# Nanobody mutations against a dinoflagellate phosphatase

The target is a protein-tyrosine-phosphatase from Dinophyceae.

Target sequence: MLSWCKRACFEDDGVHYLRVPVRDEQGADLLTHLGDAVDFIDSALAAGGVVLVHCKHGQSRSASVVAAWLMKANGWNPQQSLAHLKHCRPRVSPNCGFLRQLELFYESLS

Starting nanobody, numbered sequentially: QVQLQESGGGSVQPGGSLTLSCAASGYTSYIIMFGWFRQAPGKENEGVAAIYAGRGSATYADSVKGRFTISRDNAKDTVYLRMNSLKPEDTAIYYCASFHLNVDTYAFFGYWGQGTQVTVSS

Backbone model:
């Protein structure tokens, strides 16, 4: 069966990829990937790269990864981080399992 | 658009200290992280230090840990790199960068300064 989650990736040649193979389902385990995904973004920016985070619709999986990064970077809680994304992308709607996992990730940062 | 201006570069002897400054202007309220990078002759760009714009936590390259400190002035959009115990291998052009998130595309990208030369001569 084909994966629903698109990989975080860079430009061609010298491009580094991180695949987060998680379905957009309440029971899917995103949490174990969030630390690596945030570190991937940080490492890529530290190397002077451009990072693109994407999934099929940009509403749940990729939004959850970006929110997790904002929680680490800005010290925002999950609600503040998602509100920021929703202001620009009104269709942002992580599933409720991912919302729970974002709360757990936030707790691990403090 | 963000404009970045580095200053504070120069020549020092090994073991010496310098502090670099980077002043940001323009649309600075969207900056999510600042970074310092360096490029030595014939080498690729190397990330040196980064500081998150929100809580101000910092990360460092292994080669500079314990010697360099990145900080941010809360009253200004100015980022500093305090460099202590400088070595000849720290000789490079040092670049400041600001990083932004485009929420419409989930793209993280940066604006870069023009660079400032640091020379550590034995």
């Amino acid at each position: 069966m084909l994966s629903w989650c698109k990989r975080a990736c860079f430009e061609d040649d010298g491009v580094h990829y991180l695949r987060v193979p998680v379905r957009d389902e309440q029971g899917a385990d995103l949490l174990t990937h969030l630390g690596d995904a945030v570190d991937f973004i940080d490492s890529a920016l530290a190397a002077g790269g451009v990072v693109l985070v994407h999934c099929k619709h940009g509403q749940s999986r990729s939004a959850s990864v970006v929110a997790a990064w904002l929680m680490k970077a800005n010290g925002w809680n999950p609600q503040q981080s998602l509100a920021h994304l929703k202001h620009c992308r009104p269709r942002v709607s992580p599933n409720c399992g991912f919302l729970r996992q974002l709360e757990l990730f936030y707790e691990s940062l403090s | 658009q963000v404009q970045l201006q580095e200053s504070g570069g120069g020549s020092v002897q090994p073991g010496g200290s310098l502090t670099l400054s980077c002043a940001a202007s323009g649309y600075t309220s969207y900056i999510i992280m600042f970074g310092w990078f360096r490029q030595a002759p014939g080498k690729e760009n190397e990330g040196v230090a980064a500081i998150y714009a929100g809580r101000g936590s910092a990360t460092y390259a292994d080669s500079v840990k314990g010697r360099f400190t990145i900080s941010r002035d809360n009253a200004k959009d100015t980022v500093y790199l305090r460099m202590n115990s400088l070595k000849p291998e720290d000789t490079a052009i040092y670049y400041c960068a600001s990083f932004h998130l485009n929420v419409d595309t989930y793209a993280f990208f940066g604006y870069w300064g023009q660079g400032t030369q640091v020379t550590v001569s034995s």

All structures and binding outcomes here come from computational prediction rather than measurement.

## CDR3 and CDR2 side chains

Round 1 makes A107Q in the binder's CDR3, where Ala107 only grazes the target's strand residues Val51 and Leu52. Is the mutation expected to enhance or reduce affinity?

Result: Neither is expected, so the starting design remains the parent, the best design so far. Gln107 reaches the target's Val50, apparently to little benefit.

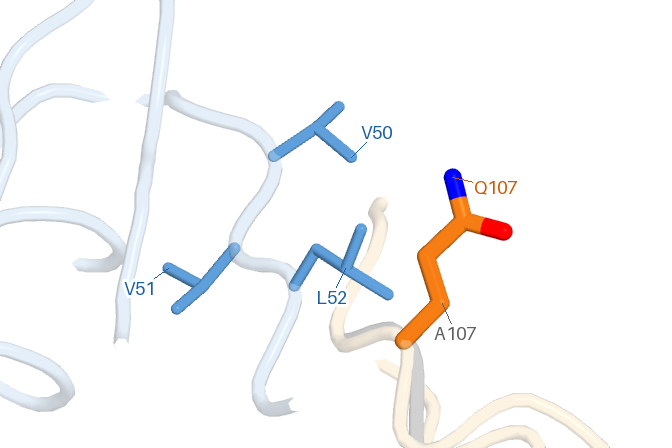
A107Q near the target's Val50, Val51 and Leu52, with the old side chain gray, the new one orange and target residues blue. In every panel, a dashed line is a polar contact in that particular model; only those that persist from model to model count as bonds in the text.

Round 2 makes Y52S in CDR2. Tyr52 hydrogen-bonds to the target's Asp42 and rests against Trp69 and Ala73. With serine here, is binding predicted to drop?

Result: No, it is predicted to stay about level, and the parent stays. Ser52 hydrogen-bonds to the backbone of the target's Ala73, perhaps offsetting the lost contacts.

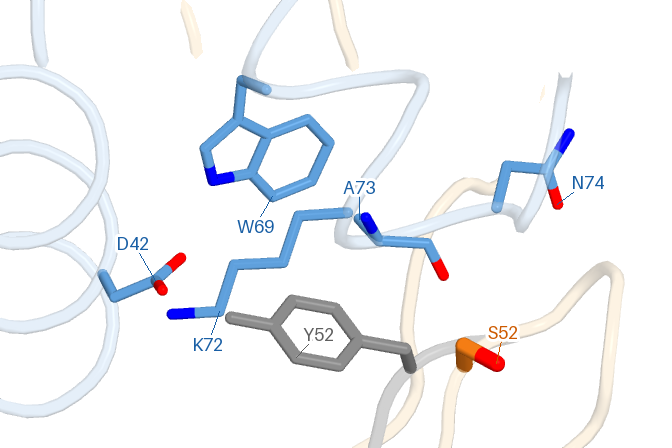
Y52S with the target's Asp42, Trp69 and Ala73.

Round 3 makes V103Q in CDR3. Val103 nestles against the target's Leu85, Cys88 and Arg89, and its backbone hydrogen-bonds to Arg89. Is the variant predicted to improve on the parent?

Result: No, it is a predicted step backward and is dropped. Its position on the target is uncertain, but long, polar glutamine probably suits this largely nonpolar patch poorly.

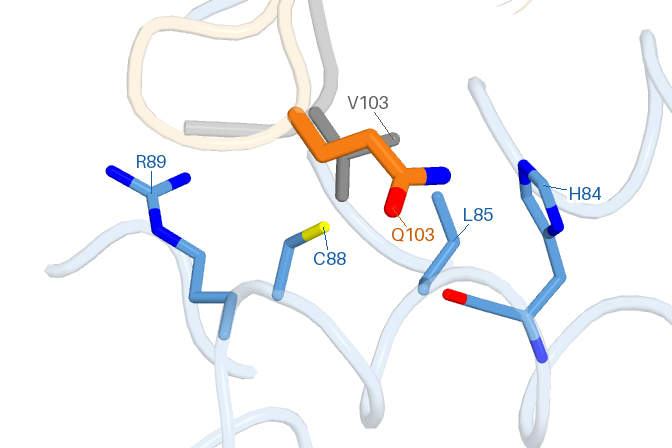
V103Q with the target's Leu85, Cys88 and Arg89.

Round 4 makes F99V in CDR3, where Phe99 leans on Leu45 in a target helix. Is this variant predicted to bind more strongly?

Result: No, it appears weaker in the prediction and is set aside. No reliable pose emerges. Valine is hydrophobic too, but may be too short to cover that leucine.

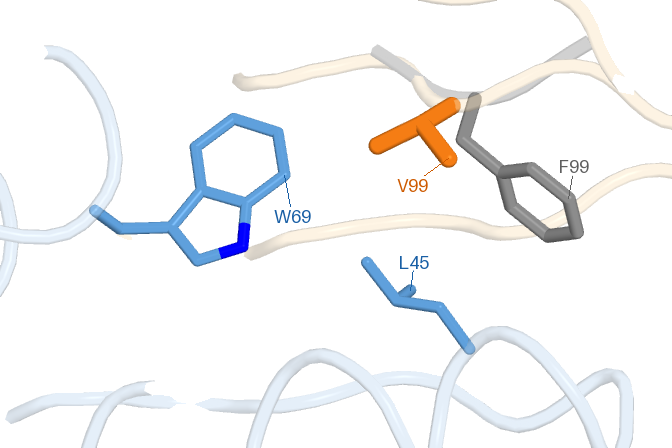
F99V with the target's Leu45 and Trp69.

Round 5 pairs Y52D with F108W. Tyr52 meets the target's Asp42, Trp69 and Ala73. Phe108, in CDR3, sits among the target's Ile41, Leu45, Val51, Val53, Val66 and Trp69, with a backbone hydrogen bond to Val51. Does the pair improve predicted binding?

Result: No, predicted binding is worse, with no dependable pose, and the parent stands. Aspartate might repel the target's Asp42, or tryptophan might crowd the pocket; the effects cannot be separated.

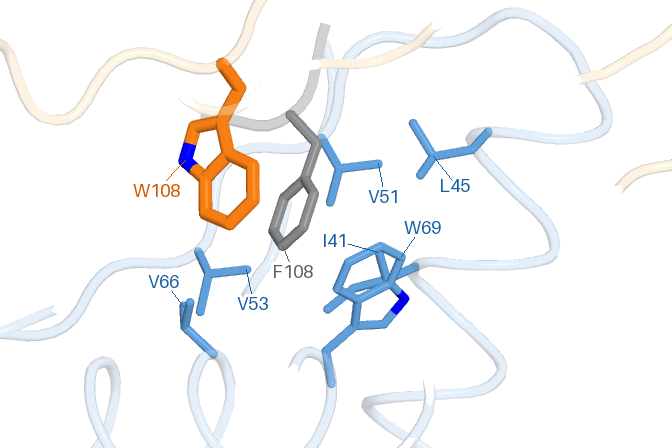
F108W, overlaid on the parent's pose, with the target's Ile41, Leu45, Val51, Val53, Val66 and Trp69.

## CDR3 along the target's helices and loops

Round 6 makes L101M. The binder's Leu101 lies against Val66 and Leu70 of a target helix. Should we expect affinity to be enhanced or reduced?

Result: It is expected to be reduced, so leucine stays. The variant cannot be placed confidently, but leucine's particular shape may fit better than flexible, unbranched methionine.

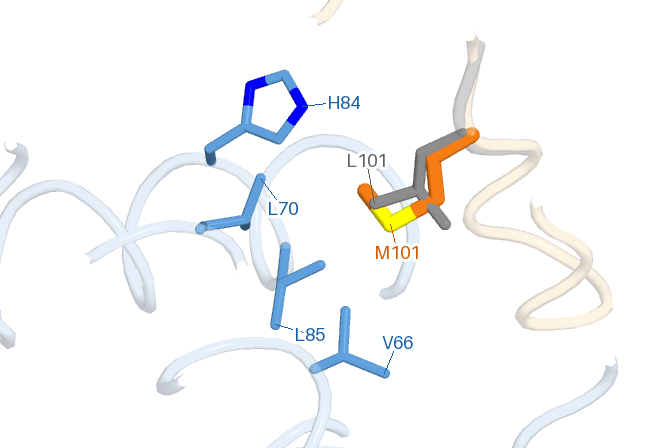
L101M with the target's Val66, Leu70, His84 and Leu85.

Round 7 makes D104S. The binder's Asp104 hydrogen-bonds through its backbone to the target's Arg89. Suppose the charge is removed: is binding predicted to fall?

Result: No, it is predicted to hold roughly steady, and the parent is retained. Ser104 keeps the same bond, which needs no particular side chain.

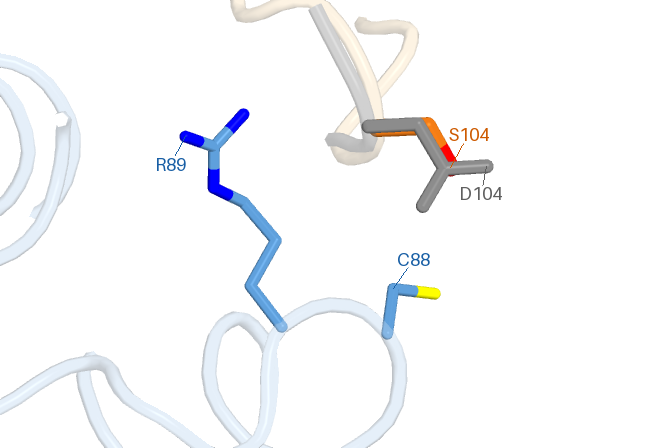
D104S with the target's Cys88 and Arg89.

Round 8 makes T105I. The binder's Thr105 only brushes the target's Leu52, Val53 and Arg89. Would this variant be a predicted improvement on the parent?

Result: Yes, it is a predicted improvement and becomes the parent. Ile105 touches the same residues just as lightly, so the contacts do not explain the gain.

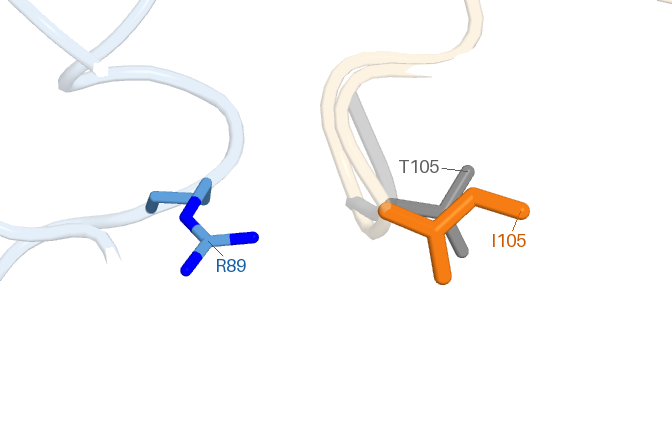
T105I beside the target's Arg89.

Round 9 combines L101I and F108P. The binder's Leu101 contacts the target's Val66 and Leu70, while Phe108 fills the hydrophobic pocket and bonds to the backbone of the target's Val51. Is stronger binding predicted?

Result: No, the variant appears far weaker in the prediction, lacks a trustworthy pose and is discarded. Proline has neither an aromatic ring nor a backbone NH to donate, and isoleucine branches differently from leucine. Either mutation could contribute.

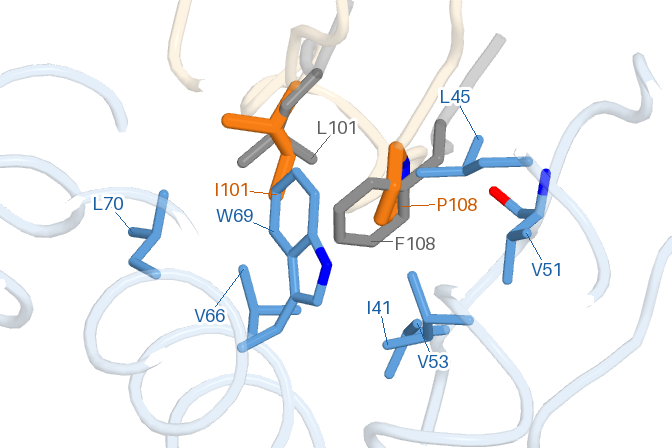
L101I and F108P with target residues including Leu45, Val51, Val66, Trp69 and Leu70.

## CDR1 and CDR2 around the Trp69 helix

Round 10 combines I32L in CDR1 with R55T in CDR2. Ile32 touches the target's Trp69. In the current parent, Arg55 hydrogen-bonds to the backbone of the target's Lys72 and lies along Ala73, Asn74 and Gly75. Do these mutations improve predicted binding?

Result: Yes, predicted binding rises sharply, and both carry forward. Leu32 reaches the target's Leu70 as well as Trp69. Thr55 rests on the target's Asn74 and forms a backbone-to-backbone hydrogen bond with Ala73, while Phe108 loses touch with the target's Val53. A closer fit along this helix is plausible, but neither mutation can be credited alone.

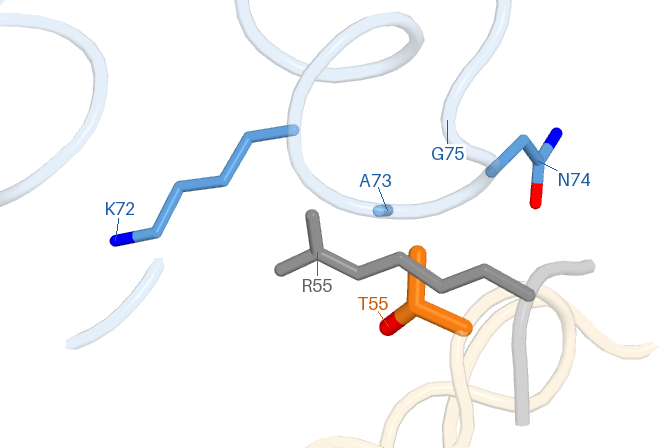
R55T with the target's Lys72, Ala73, Asn74 and Gly75.

Round 11 makes Y52K. The binder's Tyr52 still hydrogen-bonds to the target's Asp42 and now touches Lys72 alongside Trp69 and Ala73. Is lysine expected to enhance or reduce affinity?

Result: It is expected to reduce affinity greatly, so tyrosine stays. Lys52 forms a salt bridge with the target's Asp42, but loses Trp69 and sits near the positive Lys72. Elsewhere, the binder's Tyr30 meets the target's Trp76, and Phe108 regains Val53. Since serine was tolerated without the ring in an earlier parent, charge repulsion is the likelier cause.

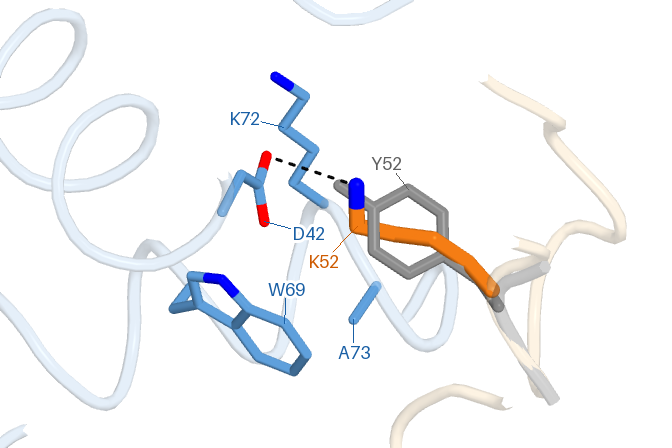
Y52K with the target's Asp42, Trp69, Lys72 and Ala73.

## CDR3 beside the target's strand

Round 12 makes Y106Q. The binder's Tyr106 contacts the target's Val53, Gly58, Ser62, Ala63, Val66 and Arg89. It pairs backbones with Val53 and hydrogen-bonds to the backbone of Gly58. With glutamine here, is binding predicted to drop?

Result: Yes, it is predicted to drop, and the parent stands. Gln106 keeps both hydrogen bonds and adds another to the target's Ser62, but packs only against that serine. The binder's Val103 also loses its bond to Arg89, though Phe108 regains Val53. Polar contacts apparently cannot replace the ring's broad packing.

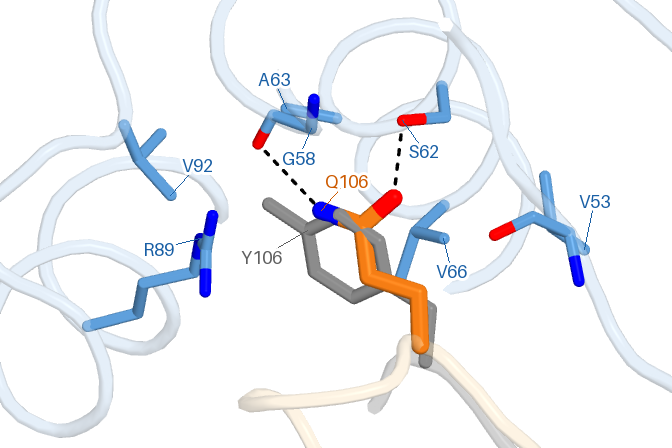
Y106Q with the target's Val53, Gly58, Ser62, Ala63, Val66 and Arg89.

Round 13 makes A107R, where the binder's alanine again just skims the target's Val51 and Leu52. Is this predicted to improve on the parent?

Result: Yes, an improvement is predicted, and it becomes the parent. Arg107 lies against the target's Val50, while the binder's Phe109 loses Val50 and Phe108 loses Val66. Glutamine also reached Val50 without a gain, albeit in an earlier parent, so that contact alone does not explain the outcome.

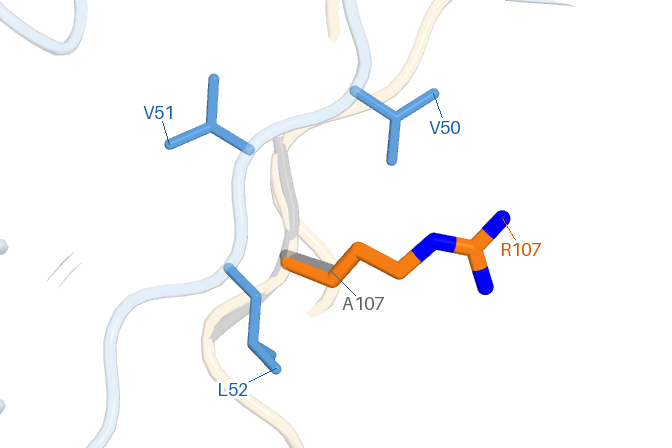
A107R with the target's Val50, Val51 and Leu52.

Round 14 tries D104S in the new parent, whose Asp104 still bonds through its backbone to the target's Arg89. Is the variant predicted to bind more strongly here?

Result: No, it appears comparable in the prediction, and aspartate stays. The bond survives again, suggesting that the backbone matters more than the charge.

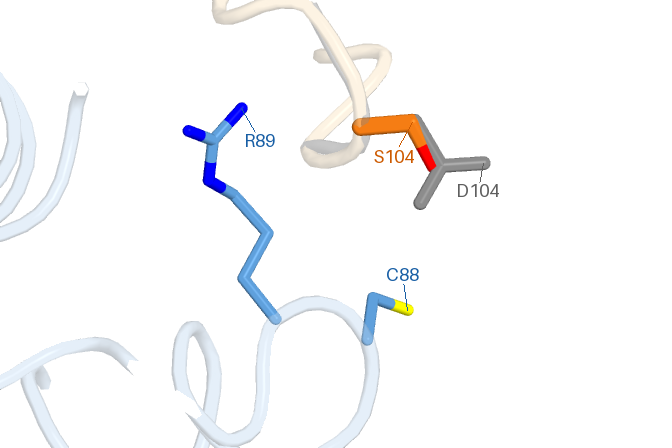
D104S beside the target's Cys88 and Arg89.

Round 15 makes F108L. The binder's Phe108 now touches the target's Ile41, Leu45, Val51 and Trp69, and pairs backbones with Val51. Does leucine improve predicted binding?

Result: No, predicted binding is far worse, and phenylalanine stays. Leu108 keeps all those partners, and Phe109 regains the target's Val50. However, the binder's framework Phe37 loses the target's Ala47 and Gly48, and Tyr52 loses Trp69. Phenylalanine's size and flat shape may seat the surrounding interface.

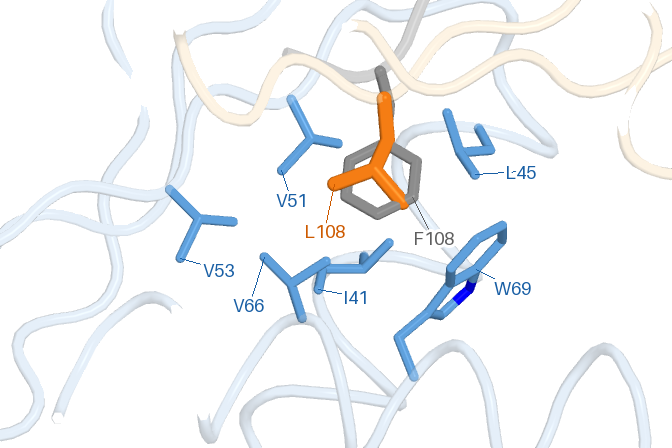
F108L with target residues including Ile41, Leu45, Val51 and Trp69.

Round 16 makes F109Y, at a binder position that now has no steady contact with the target. Is the added hydroxyl expected to enhance or reduce affinity?

Result: Neither is expected, and the parent is kept. Tyr109 also finds no lasting partner, which probably explains the indifference.

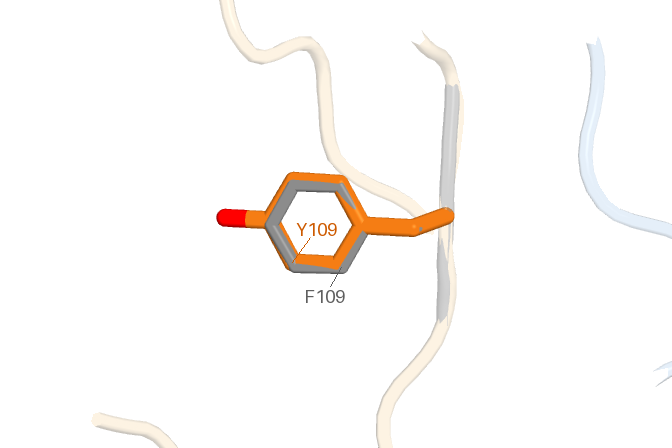
F109Y, with no target residue near enough to draw.

## What the target wants from a binder

The best design comes from round 13 and carries I32L, R55T, T105I and A107R. It is predicted to bind far better than the start, with a confidently modelled interface.

Final sequence: QVQLQESGGGSVQPGGSLTLSCAASGYTSYILMFGWFRQAPGKENEGVAAIYAGTGSATYADSVKGRFTISRDNAKDTVYLRMNSLKPEDTAIYYCASFHLNVDIYRFFGYWGQGTQVTVSS

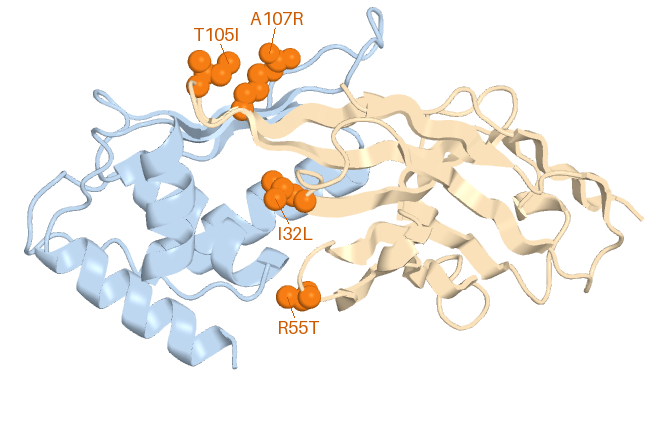
The final complex, with the target pale blue, the binder pale orange and mutated side chains as orange spheres.

The predictions favor an interface carried by well-fitted hydrophobic and aromatic side chains in CDR3. Phe108 suits the pocket formed by the target's Ile41, Leu45, Val51 and Trp69, and Tyr106 spans the surface from Val53 to Arg89. Both also pair with the backbone of the target's strand. Around them, the binder's Phe99 covers Leu45, Leu101 meets Val66, and Val103 sits against Leu85 and Cys88.

Leu32 and Thr55 are favored as a pair along the target's Trp69 helix. Ile105 and Arg107 each help, for unclear reasons. Position 104 accepts aspartate or serine, and 109 phenylalanine or tyrosine. Position 52 appears to prefer an uncharged residue, tyrosine or serine.

The predictions discourage smaller aliphatic replacements for Phe99 or Phe108, glutamine at 103 or 106, methionine at 101, and lysine at 52, where even a new salt bridge accompanies a large loss in modelled binding.